Target, pyocin activator protein PrtN from Vibrionaceae: MITKFNNLDAKVVLLMKFGMSPVIPLHEIAVEYLGMSFNTALKKARTQSLSLPAFRLDDSQKSEWMVSLEDLANLITQQADKARAEWEELRDIAL

Starting antibody Fv, numbered sequentially along each chain: VH: QVQLVQSGAEVKKPGSSVKVSCKASGYTDNYYFISWVRQAPGQGLEWMGRIFFIVGGTNYAQKFQGRVTITADKSTSTAYMELSSLRSEDTAVYYCARASLTSFIEGIMDYWGQGTTVTVSS VL: QSVLTQPPSASGTPGQRVTISCSGSSSNIGVLSVNWYQQLPGTAPKLLIYDNNKRARGVPDRFSGSKSGTSASLAISGLQSEDEADYYCAAWDHRLNAEVFGGGIKLTVL

Structure prediction before any mutation:
């Protein structure tokens, strides 16, 4: 019996961590959640090549890049689901 | 069904406090906000703040920061809003409303209490 | 002063289509969903439209919502006398870290 981490659990944790805001600055998640420096994350945001959508709040080039809390929660749960499926596949092969 | 039932009307003097309760029933999930919204006579809706019911985290509108306290009692499924240092302009109907996290987190208030009239008079 | 701007009133006759506007900014409507609330006289507000264009439970399909840029619209087709109410737009504001409402619009059905 394995307890699954689900999307709602991810949303709760992210809300508590990021001040219960539905949008999160990219600089706060680049290292911890995306595994890259903020400068690398910025370059990828400008070309929409991050693993989740990033956007600016307005038309200014000085506006901070943001992601939605929901998209980050989805990313976390999708990666966990993918890893679980791969783990189960390897178990089936060994059996 | 989800129901929000609020405490009864209150008459208060300036300088005092009021504490309004909001009891929730019929919920099927554990993850929701309770928001507080007031409406002065003949005026529009004014958001005061909210509490994430299961963990107790709060957001307050800047206008009420320092005067409002929102709390929750999970054992009775009841949220409370306390407003201190009352003035005549705090006379309003005070509503509680629920926002669920299961589909959206941006403050959708899909169920509303019946409202609690608070009258502040000298 | 309301953060979101709505005209104070609108009117129509039964059967007509009415559009109610709401104007915000890049810190709210521009990046976050708009919700609409209906308040019948003497009653609590009721959720009408959420996530820009999705109808709440029991809301007829003659109500529709849309969003473009920093503005949102609520359209009511086939206007009925029971649609006479106050209508509020709402959204989360990221910079205020708070929900913000429009000032409300009184719809009169002639």
């Amino acid at each position: 019996m394995i307890t699954k981490f689900n999307n709602l659990d991810a949303k709760v944790v992210l809300l508590m961590k990021f001040g219960m805001s539905p949008v999160i600055p990219l600089h706060e998640i680049a290292v911890e959640y995306l595994g890259m420096s903020f400068n690398t994350a910025l370059k990828k945001a400008r070309t929409q090549s991050l693993s989740l959508p990033a956007f600016r709040l307005d038309d200014s080039q000085k506006s901070e890049w943001m992601v939605s809390l929901e998209d980050l929660a989805n990313l976390i749960t999708q990666q966990a689901d993918k890893a679980r499926a791969e783990w189960e596949e390897l178990r089936d092969i060994a059996l | 069904q989800v129901q929000l039932v609020q405490s009864g009307a209150e008459v208060k003097k300036p300088g005092s406090s009021v504490k309004v309760s909001c009891k929730a029933s019929g919920y099927t999930d554990n993850y929701y906000f309770i928001s507080w919204v007031r409406q002065a006579p003949g005026q529009g809706l004014e958001w005061m703040g909210r509490i994430f019911f299961i963990v107790g985290g709060t957001n307050y509108a800047q206008k009420f920061q320092g005067r409002v306290t929102i709390t929750a009692d999970k054992s009775t499924s009841t949220a409370y809003m306390e407003l201190s240092s009352l003035r005549s302009e705090d006379t309003a109907v005070y509503y509680c409303a629920r926002a669920s996290l299961t589909s959206f987190i941006e403050g959708i208030m899909d169920y509303w209490g019946q409202g609690t009239t608070v009258t502040v008079s000298s | 002063q309301s953060v979101l701007t709505q005209p104070p009133s609108a009117s129509g006759t039964p059967g007509q289509r009415v559009t109610i506007s709401c104007s915000g900014s890049s810190s709210n409507i521009g990046v976050l969903s708009v919700n609409w609330y209906q308040q019948l006289p003497g009653t609590a507000p009721k959720l009408l439209i959420y996530d820009n264009n999705k109808r709440a439970r029991g809301v007829p399909d003659r109500f529709s919502g849309s969003k473009s840029g920093t503005s949102a619209s609520l359209a009511i087709s086939g206007l009925q006398s029971e649609d006479e109410a106050d209508y509020y737009c709402a959204a989360w504001d990221h910079r205020l870290n708070a929900e913000v409402f429009g000032g409300g619009i009184k719809l009169t059905v002639l």

All structures and binding outcomes described here are predicted, not measured.

## Trial 1: VH 105 and VL 94

I to V at VH position 105 accompanies H to A at VL position 94. The isoleucine contacts target K11, P22 and L69, and the histidine target V23, L57 and M66. The variant is predicted to outperform the start and becomes the working design. Valine meets target P22 and E70, while alanine retains V23 and L57. Smaller side chains may fit more easily, but neither substitution can be credited alone.

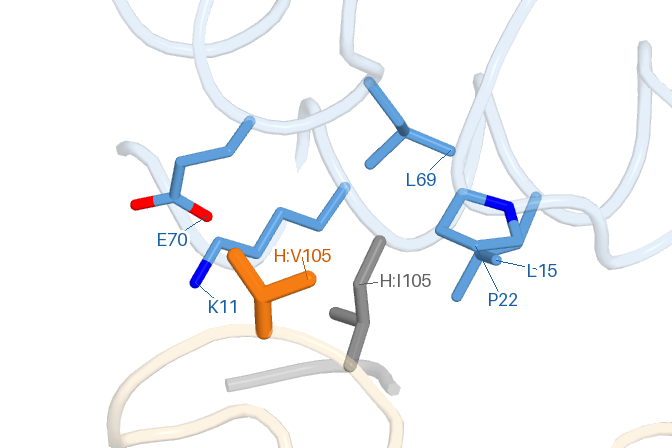
I to V at VH position 105 (old side chain gray, new orange), with target K11, L15, P22, L69 and E70 (blue). Each close-up shows one of several predicted models, with close polar atoms joined by dashes; the text counts only contacts that most of the models share.

## Trial 2: VH 59

N to R at VH position 59 replaces an asparagine that touches target M20 and hydrogen-bonds to the G19 backbone. Our model estimates that this diminishes binding. The complex cannot be placed reliably, so the new contacts are unknown; arginine may be too long for this target loop.

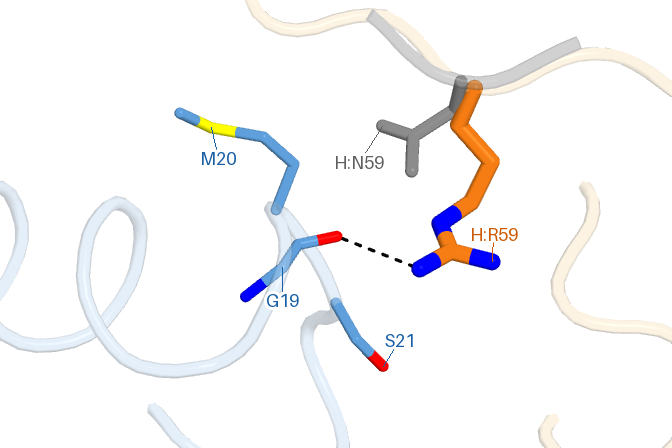
N to R at VH position 59, with target G19, M20 and S21.

## Trial 3: VH 50 and 102

R to D at VH position 50 accompanies T to G at VH position 102. The arginine hydrogen-bonds to the target M20 backbone, and the threonine grazes target L8. Predicted binding deteriorates sharply, leaving the pose uncertain. Charge reversal or a more flexible loop could be responsible.

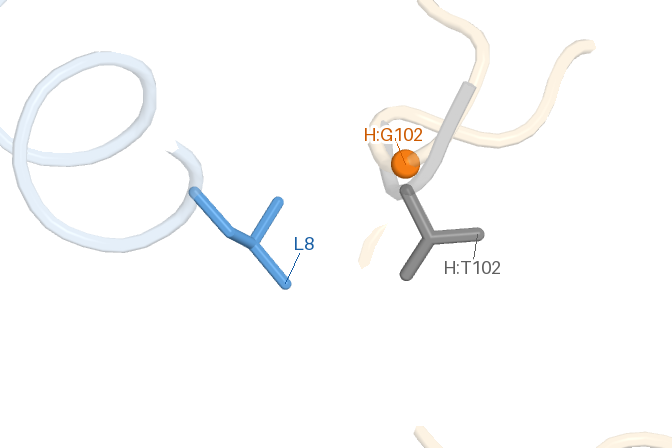
T to G at VH position 102, with target L8.

## Trial 4: VH 33

F to Y at VH position 33 adds a hydroxyl to a ring lying against target L15. Modelled affinity is preserved, and the working design stands. Tyrosine contacts target M20 instead, and VH L101 leaves target L8. Either ring seems acceptable in this background.

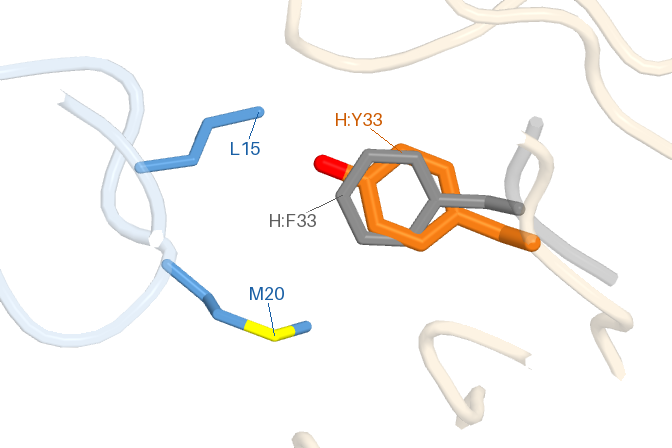
F to Y at VH position 33, with target L15 and M20.

## Trial 5: VH 101 and 104

L to E at VH position 101 joins F to Q at VH position 104. The leucine contacts target L8 and L15, and the phenylalanine brushes target K11. The computed verdict is steady binding, and neither is kept. Neither new residue holds a lasting contact, though VH F52 gains target L15. A loss at one position might be offset at the other.

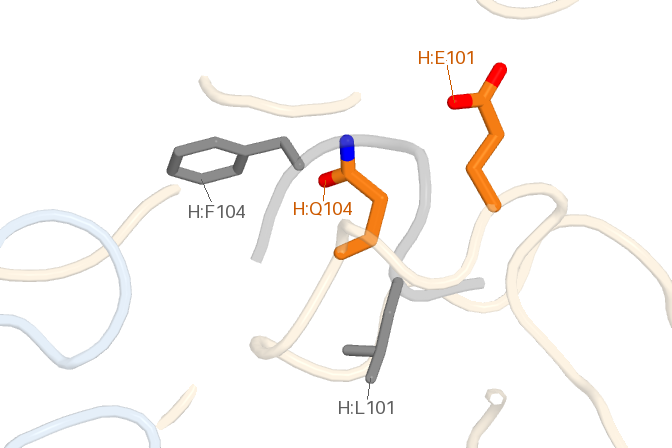
L to E at VH position 101 and F to Q at VH position 104, with the old binder overlaid on the new pose.

## Trial 6: VL 31

V to I at VL position 31 enlarges a residue touching target F55. The variant is expected to bind on par with the working design and is set aside. Isoleucine touches the same residue, so its extra carbon apparently adds little.

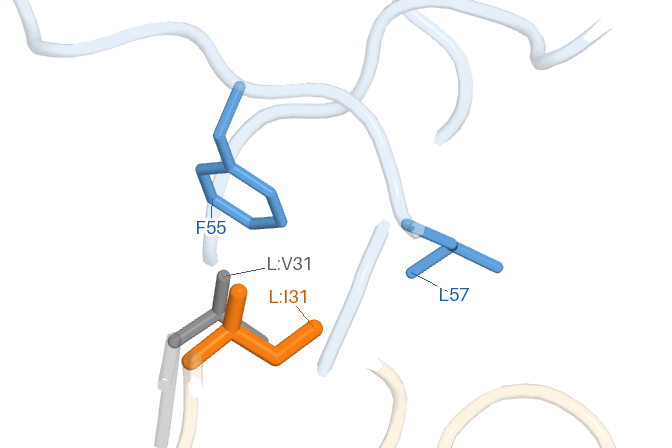
V to I at VL position 31, with target F55 and L57.

## Trial 7: VL 32

L to F at VL position 32 replaces a leucine contacting target V23. In prediction, the variant performs like the working design, which stays. The ring spans target P22 and V23, VH N59 hydrogen-bonds to the target M20 backbone, and VH V105 reaches target L15. These additions bring no evident benefit.

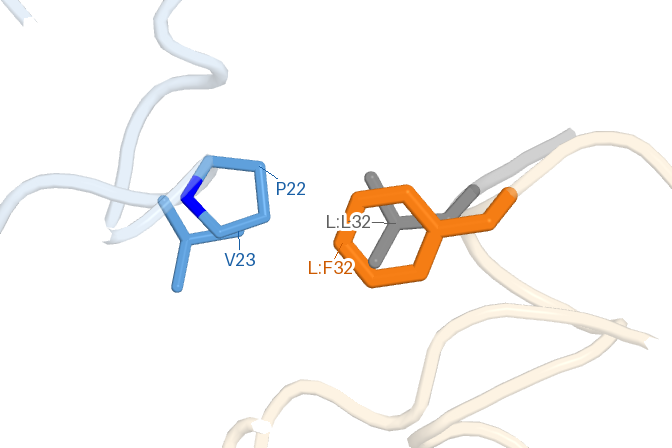
L to F at VL position 32, with target P22 and V23.

## Trial 8: VH 105 and VL 26

V to K at VH position 105 accompanies S to W at VL position 26. The valine contacts target P22 and E70, and the serine hydrogen-bonds to the target L57 backbone. Our model estimates no change in binding, and neither is retained. Lysine keeps only target E70, while tryptophan rests against target L57 and D58 and hydrogen-bonds to D59. The two effects may cancel.

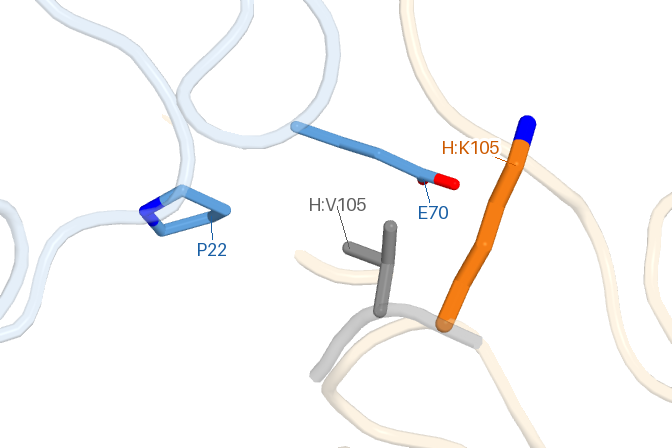
V to K at VH position 105, with target P22 and E70.

## Trial 9: VH 33

F to R at VH position 33 replaces the ring beside target L15 with a charged group. Computed binding deteriorates greatly, and no dependable pose emerges. Since tyrosine is tolerated in trial 4, this nonpolar patch probably prefers a ring to a charge.

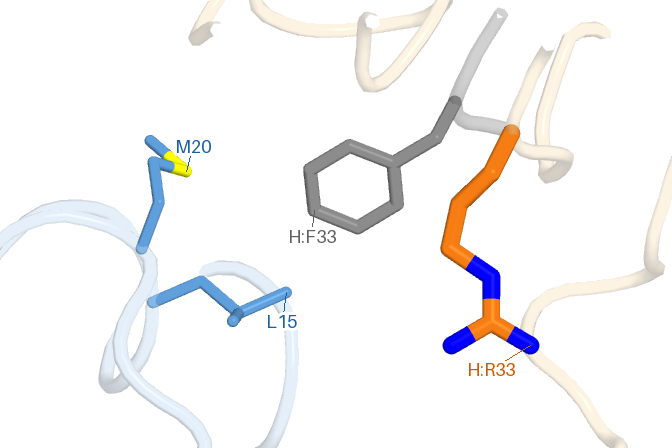
F to R at VH position 33, with target L15 and M20.

## Trial 10: VH 104

F to S at VH position 104 removes a ring that only skims target K11. Predicted affinity climbs, and this variant becomes the working design. Serine lightly touches target E70, and VH L101 gains target K11. Shedding underused bulk may let the loop settle.

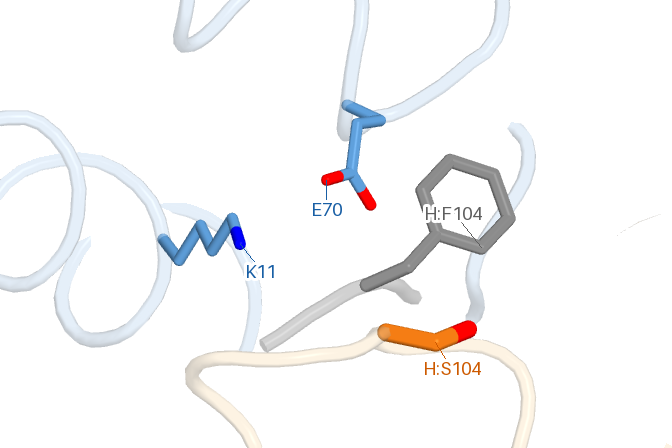
F to S at VH position 104, with target K11 and E70.

## Trial 11: VH 52

F to L at VH position 52 alters a residue nestled against target V12, L15 and M20. The modelled verdict is greatly improved binding, and the substitution joins the working design. Leucine keeps the same partners. VH Y31 gains a hydrogen bond to target D9, VH F33 reaches target M20 and VH I54 reaches target V12, while VH L101 loses target L15 and VL A94 loses target V23. The smaller hydrophobic residue probably lets its neighbors seat better.

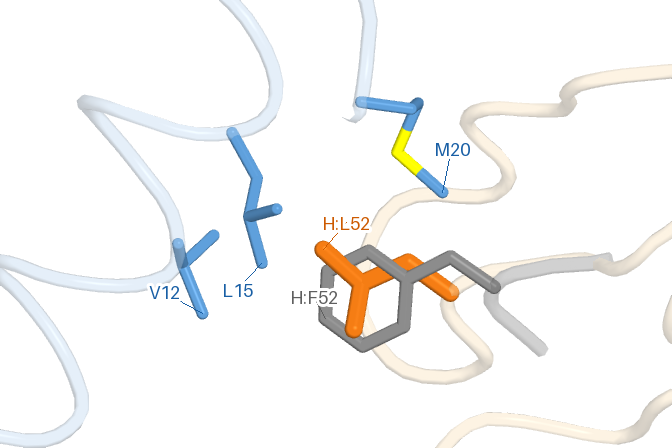
F to L at VH position 52, with target V12, L15 and M20.

## Trial 12: VH 33 and 101

F to Y at VH position 33 accompanies L to S at VH position 101. The phenylalanine contacts target L15 and M20; the leucine contacts target L8 and K11, and its backbone hydrogen-bonds to K11. Expected binding is far inferior to that of the working design. Tyrosine keeps only target M20, serine disengages, VH R50 loses its hydrogen bond, and VH E106 nears the like-charged target E70. Both positions tolerate change in earlier trials, so serine itself, the pairing or the altered background may be responsible.

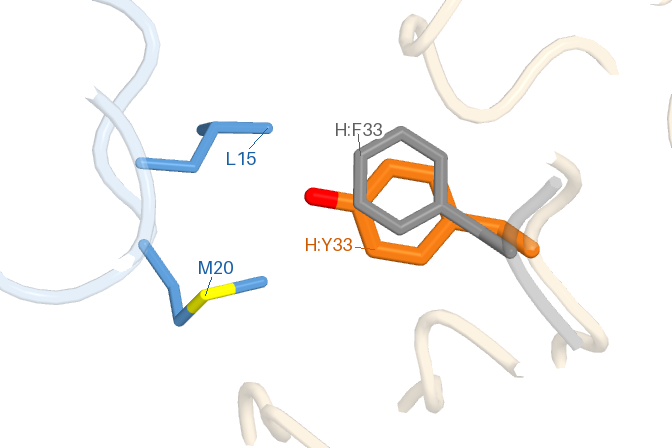
F to Y at VH position 33, with target L15 and M20.

## Trial 13: VL 32

L to W at VL position 32 enlarges a residue now in marginal contact with target P22 and V23. The variant is predicted to underperform the working design. Tryptophan engages both, but VH E106 approaches target E70. Phenylalanine covers the same residues harmlessly in trial 7, suggesting that extra bulk or charge repulsion is the problem.

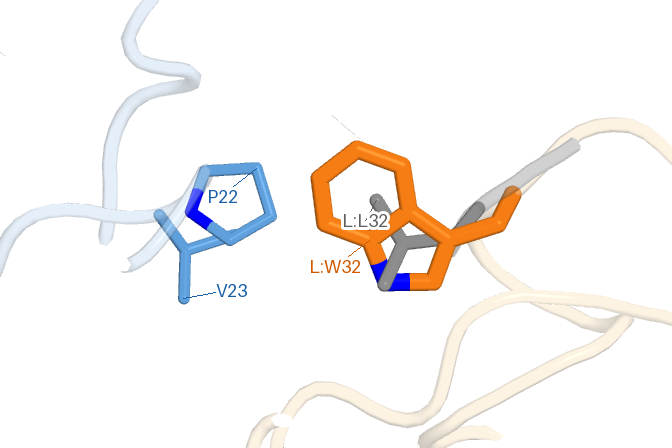
L to W at VL position 32, with target P22 and V23.

## Trial 14: VH 56 and 106

G to A at VH position 56 joins E to F at VH position 106. The glycine has no persistent partner, and the glutamate touches target P22. Our model estimates unchanged binding, and neither is adopted. Alanine stays unengaged, while phenylalanine covers target P22, V23 and S68. Gains, including hydrogen bonds from VH N59 and T102, may be offset as VH F33 and R50 lose their contacts.

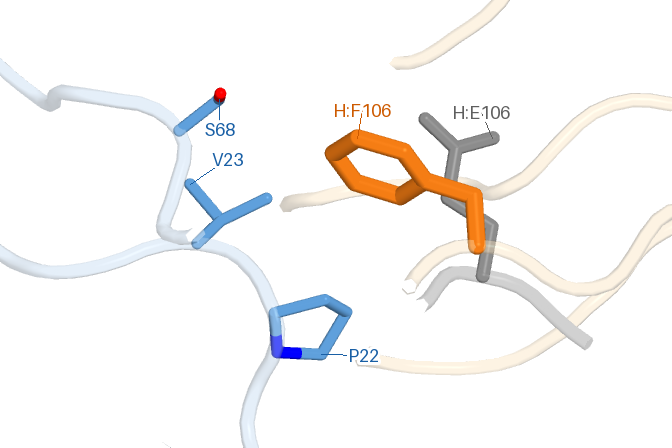
E to F at VH position 106, with target P22, V23 and S68.

## Trial 15: VH 55 and 105

V to E at VH position 55 accompanies V to Y at VH position 105. The first valine contacts target V12 and M16, and the second now contacts target K11, P22 and L69. Predicted binding deteriorates. Glutamate keeps both partners, tyrosine meets only target E70, and VH L101 loses target L8 and K11. Either a charge against nonpolar residues or an oversized ring could explain this.

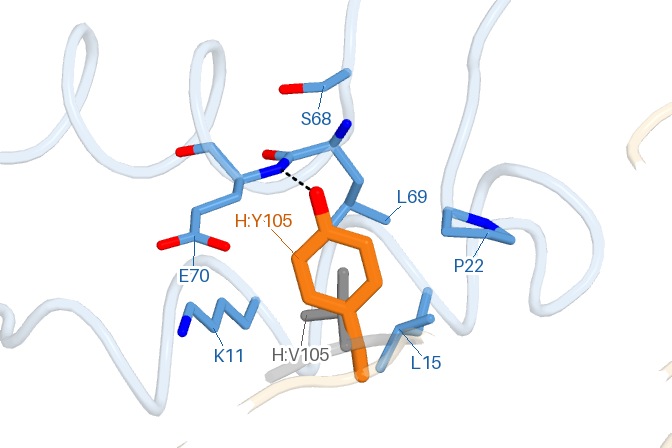
V to Y at VH position 105, with target K11, L15, P22, S68, L69 and E70.

## Trial 16: VH 31 and 105

Y to W at VH position 31 joins V to Y at VH position 105. The original tyrosine contacts target L8 and V12 and hydrogen-bonds to D9; the valine touches target K11, P22 and L69. Modelled affinity falls steeply. Tryptophan keeps the nonpolar contacts without the hydrogen bond, and VH Y105 finds no stable partner. Both losses may contribute.

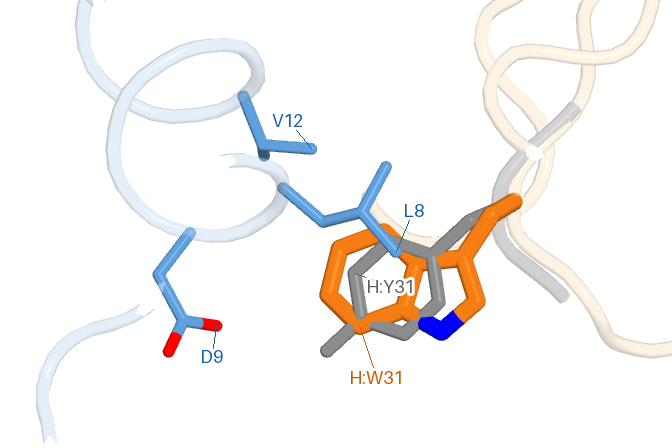
Y to W at VH position 31, with target L8, D9 and V12.

## Trial 17: VH 52 and 105

L to W at VH position 52 accompanies V to F at VH position 105. The leucine contacts target V12, L15 and M20, and the valine target K11, P22 and L69. The computed verdict is much weaker binding. Tryptophan adds target M16 and phenylalanine adds target L15 and E70, but VH Y31 loses target L8 and D9, and VH I54 loses target V12. The larger rings may prop their neighbors away from the helix.

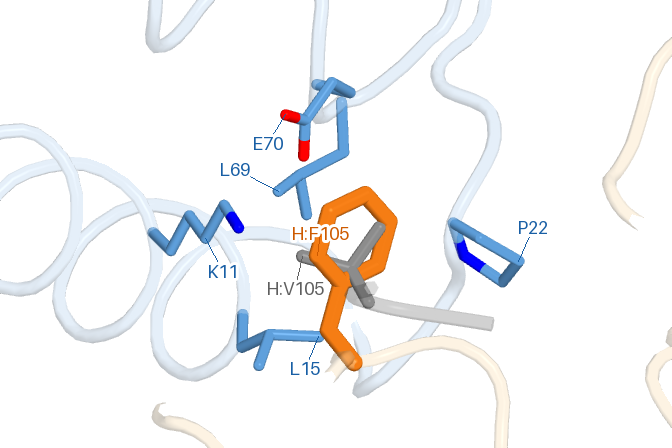
V to F at VH position 105, with target K11, L15, P22, L69 and E70.

## Trial 18: VH 105

V to K at VH position 105, made alone, replaces the valine against target K11, P22 and L69. Expected binding is inferior to that of the working design. Lysine merely grazes target E70, and VH T102 replaces VH L101 against target L8. A nearby opposite charge apparently cannot replace nonpolar packing; in trial 8, VL W26 or the earlier background may mask this cost.

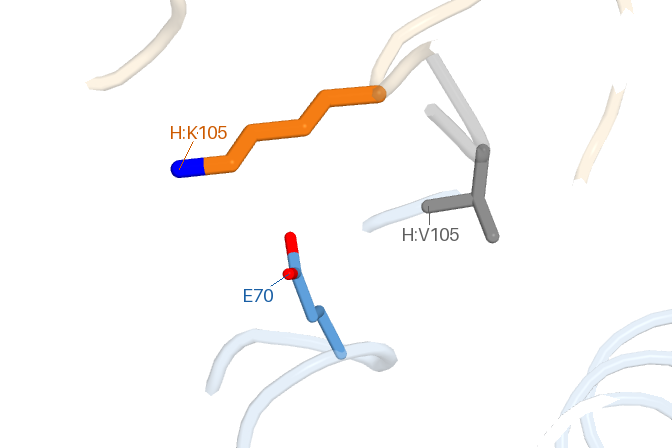
V to K at VH position 105, with target E70 and the old binder overlaid on the new pose.

## Final design and target preferences

The best design comes from trial 11 and is predicted to bind far better than the start, with a confidently modelled interface. It carries VH L52, S104 and V105, and VL A94.

Final sequence: VH: QVQLVQSGAEVKKPGSSVKVSCKASGYTDNYYFISWVRQAPGQGLEWMGRILFIVGGTNYAQKFQGRVTITADKSTSTAYMELSSLRSEDTAVYYCARASLTSSVEGIMDYWGQGTTVTVSS VL: QSVLTQPPSASGTPGQRVTISCSGSSSNIGVLSVNWYQQLPGTAPKLLIYDNNKRARGVPDRFSGSKSGTSASLAISGLQSEDEADYYCAAWDARLNAEVFGGGIKLTVL

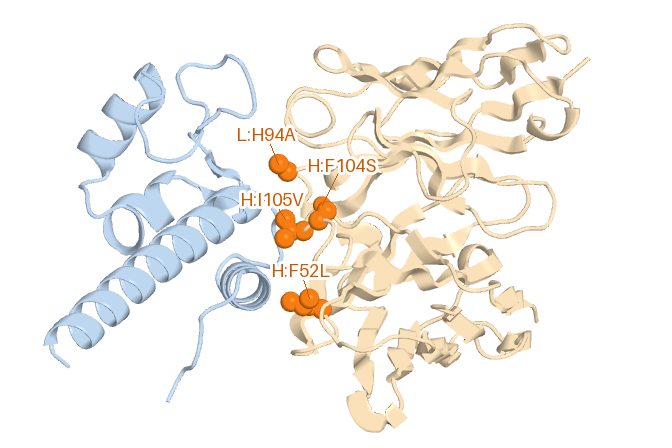
The final complex, with the target pale blue, the binder pale orange and side chains that differ from the start as orange spheres.

The predictions favor closely fitted nonpolar side chains against target L8, V12, L15, M16 and M20. In VH, these are leucine at 52, phenylalanine at 33, aliphatic residues at 54, 55 and 101, and tyrosine at 31, which also hydrogen-bonds to target D9. Near target K11, P22 and L69, they favor a compact valine at VH 105 beside a small polar residue at VH 104.

Around this core, VH R50 and VL N97 hydrogen-bond to the target backbone at M20 and G19, and asparagine is preferred to arginine at VH 59. VL V31 and A94 supply small nonpolar contacts to target L57, VL W92 covers target P22, and VL R95 forms a salt bridge with target D58, although VL 92, 95 and 97 are untested.

The predictions disfavor arginine at VH 33, lysine at VH 105 and tryptophan at VL 32. Paired substitutions also caution against large rings at VH 52 and 105, tryptophan at VH 31, serine at VH 101, and acids at VH 50 and 55. A side chain that lets its neighbors reach this target tends to fare better than one that simply touches more of it.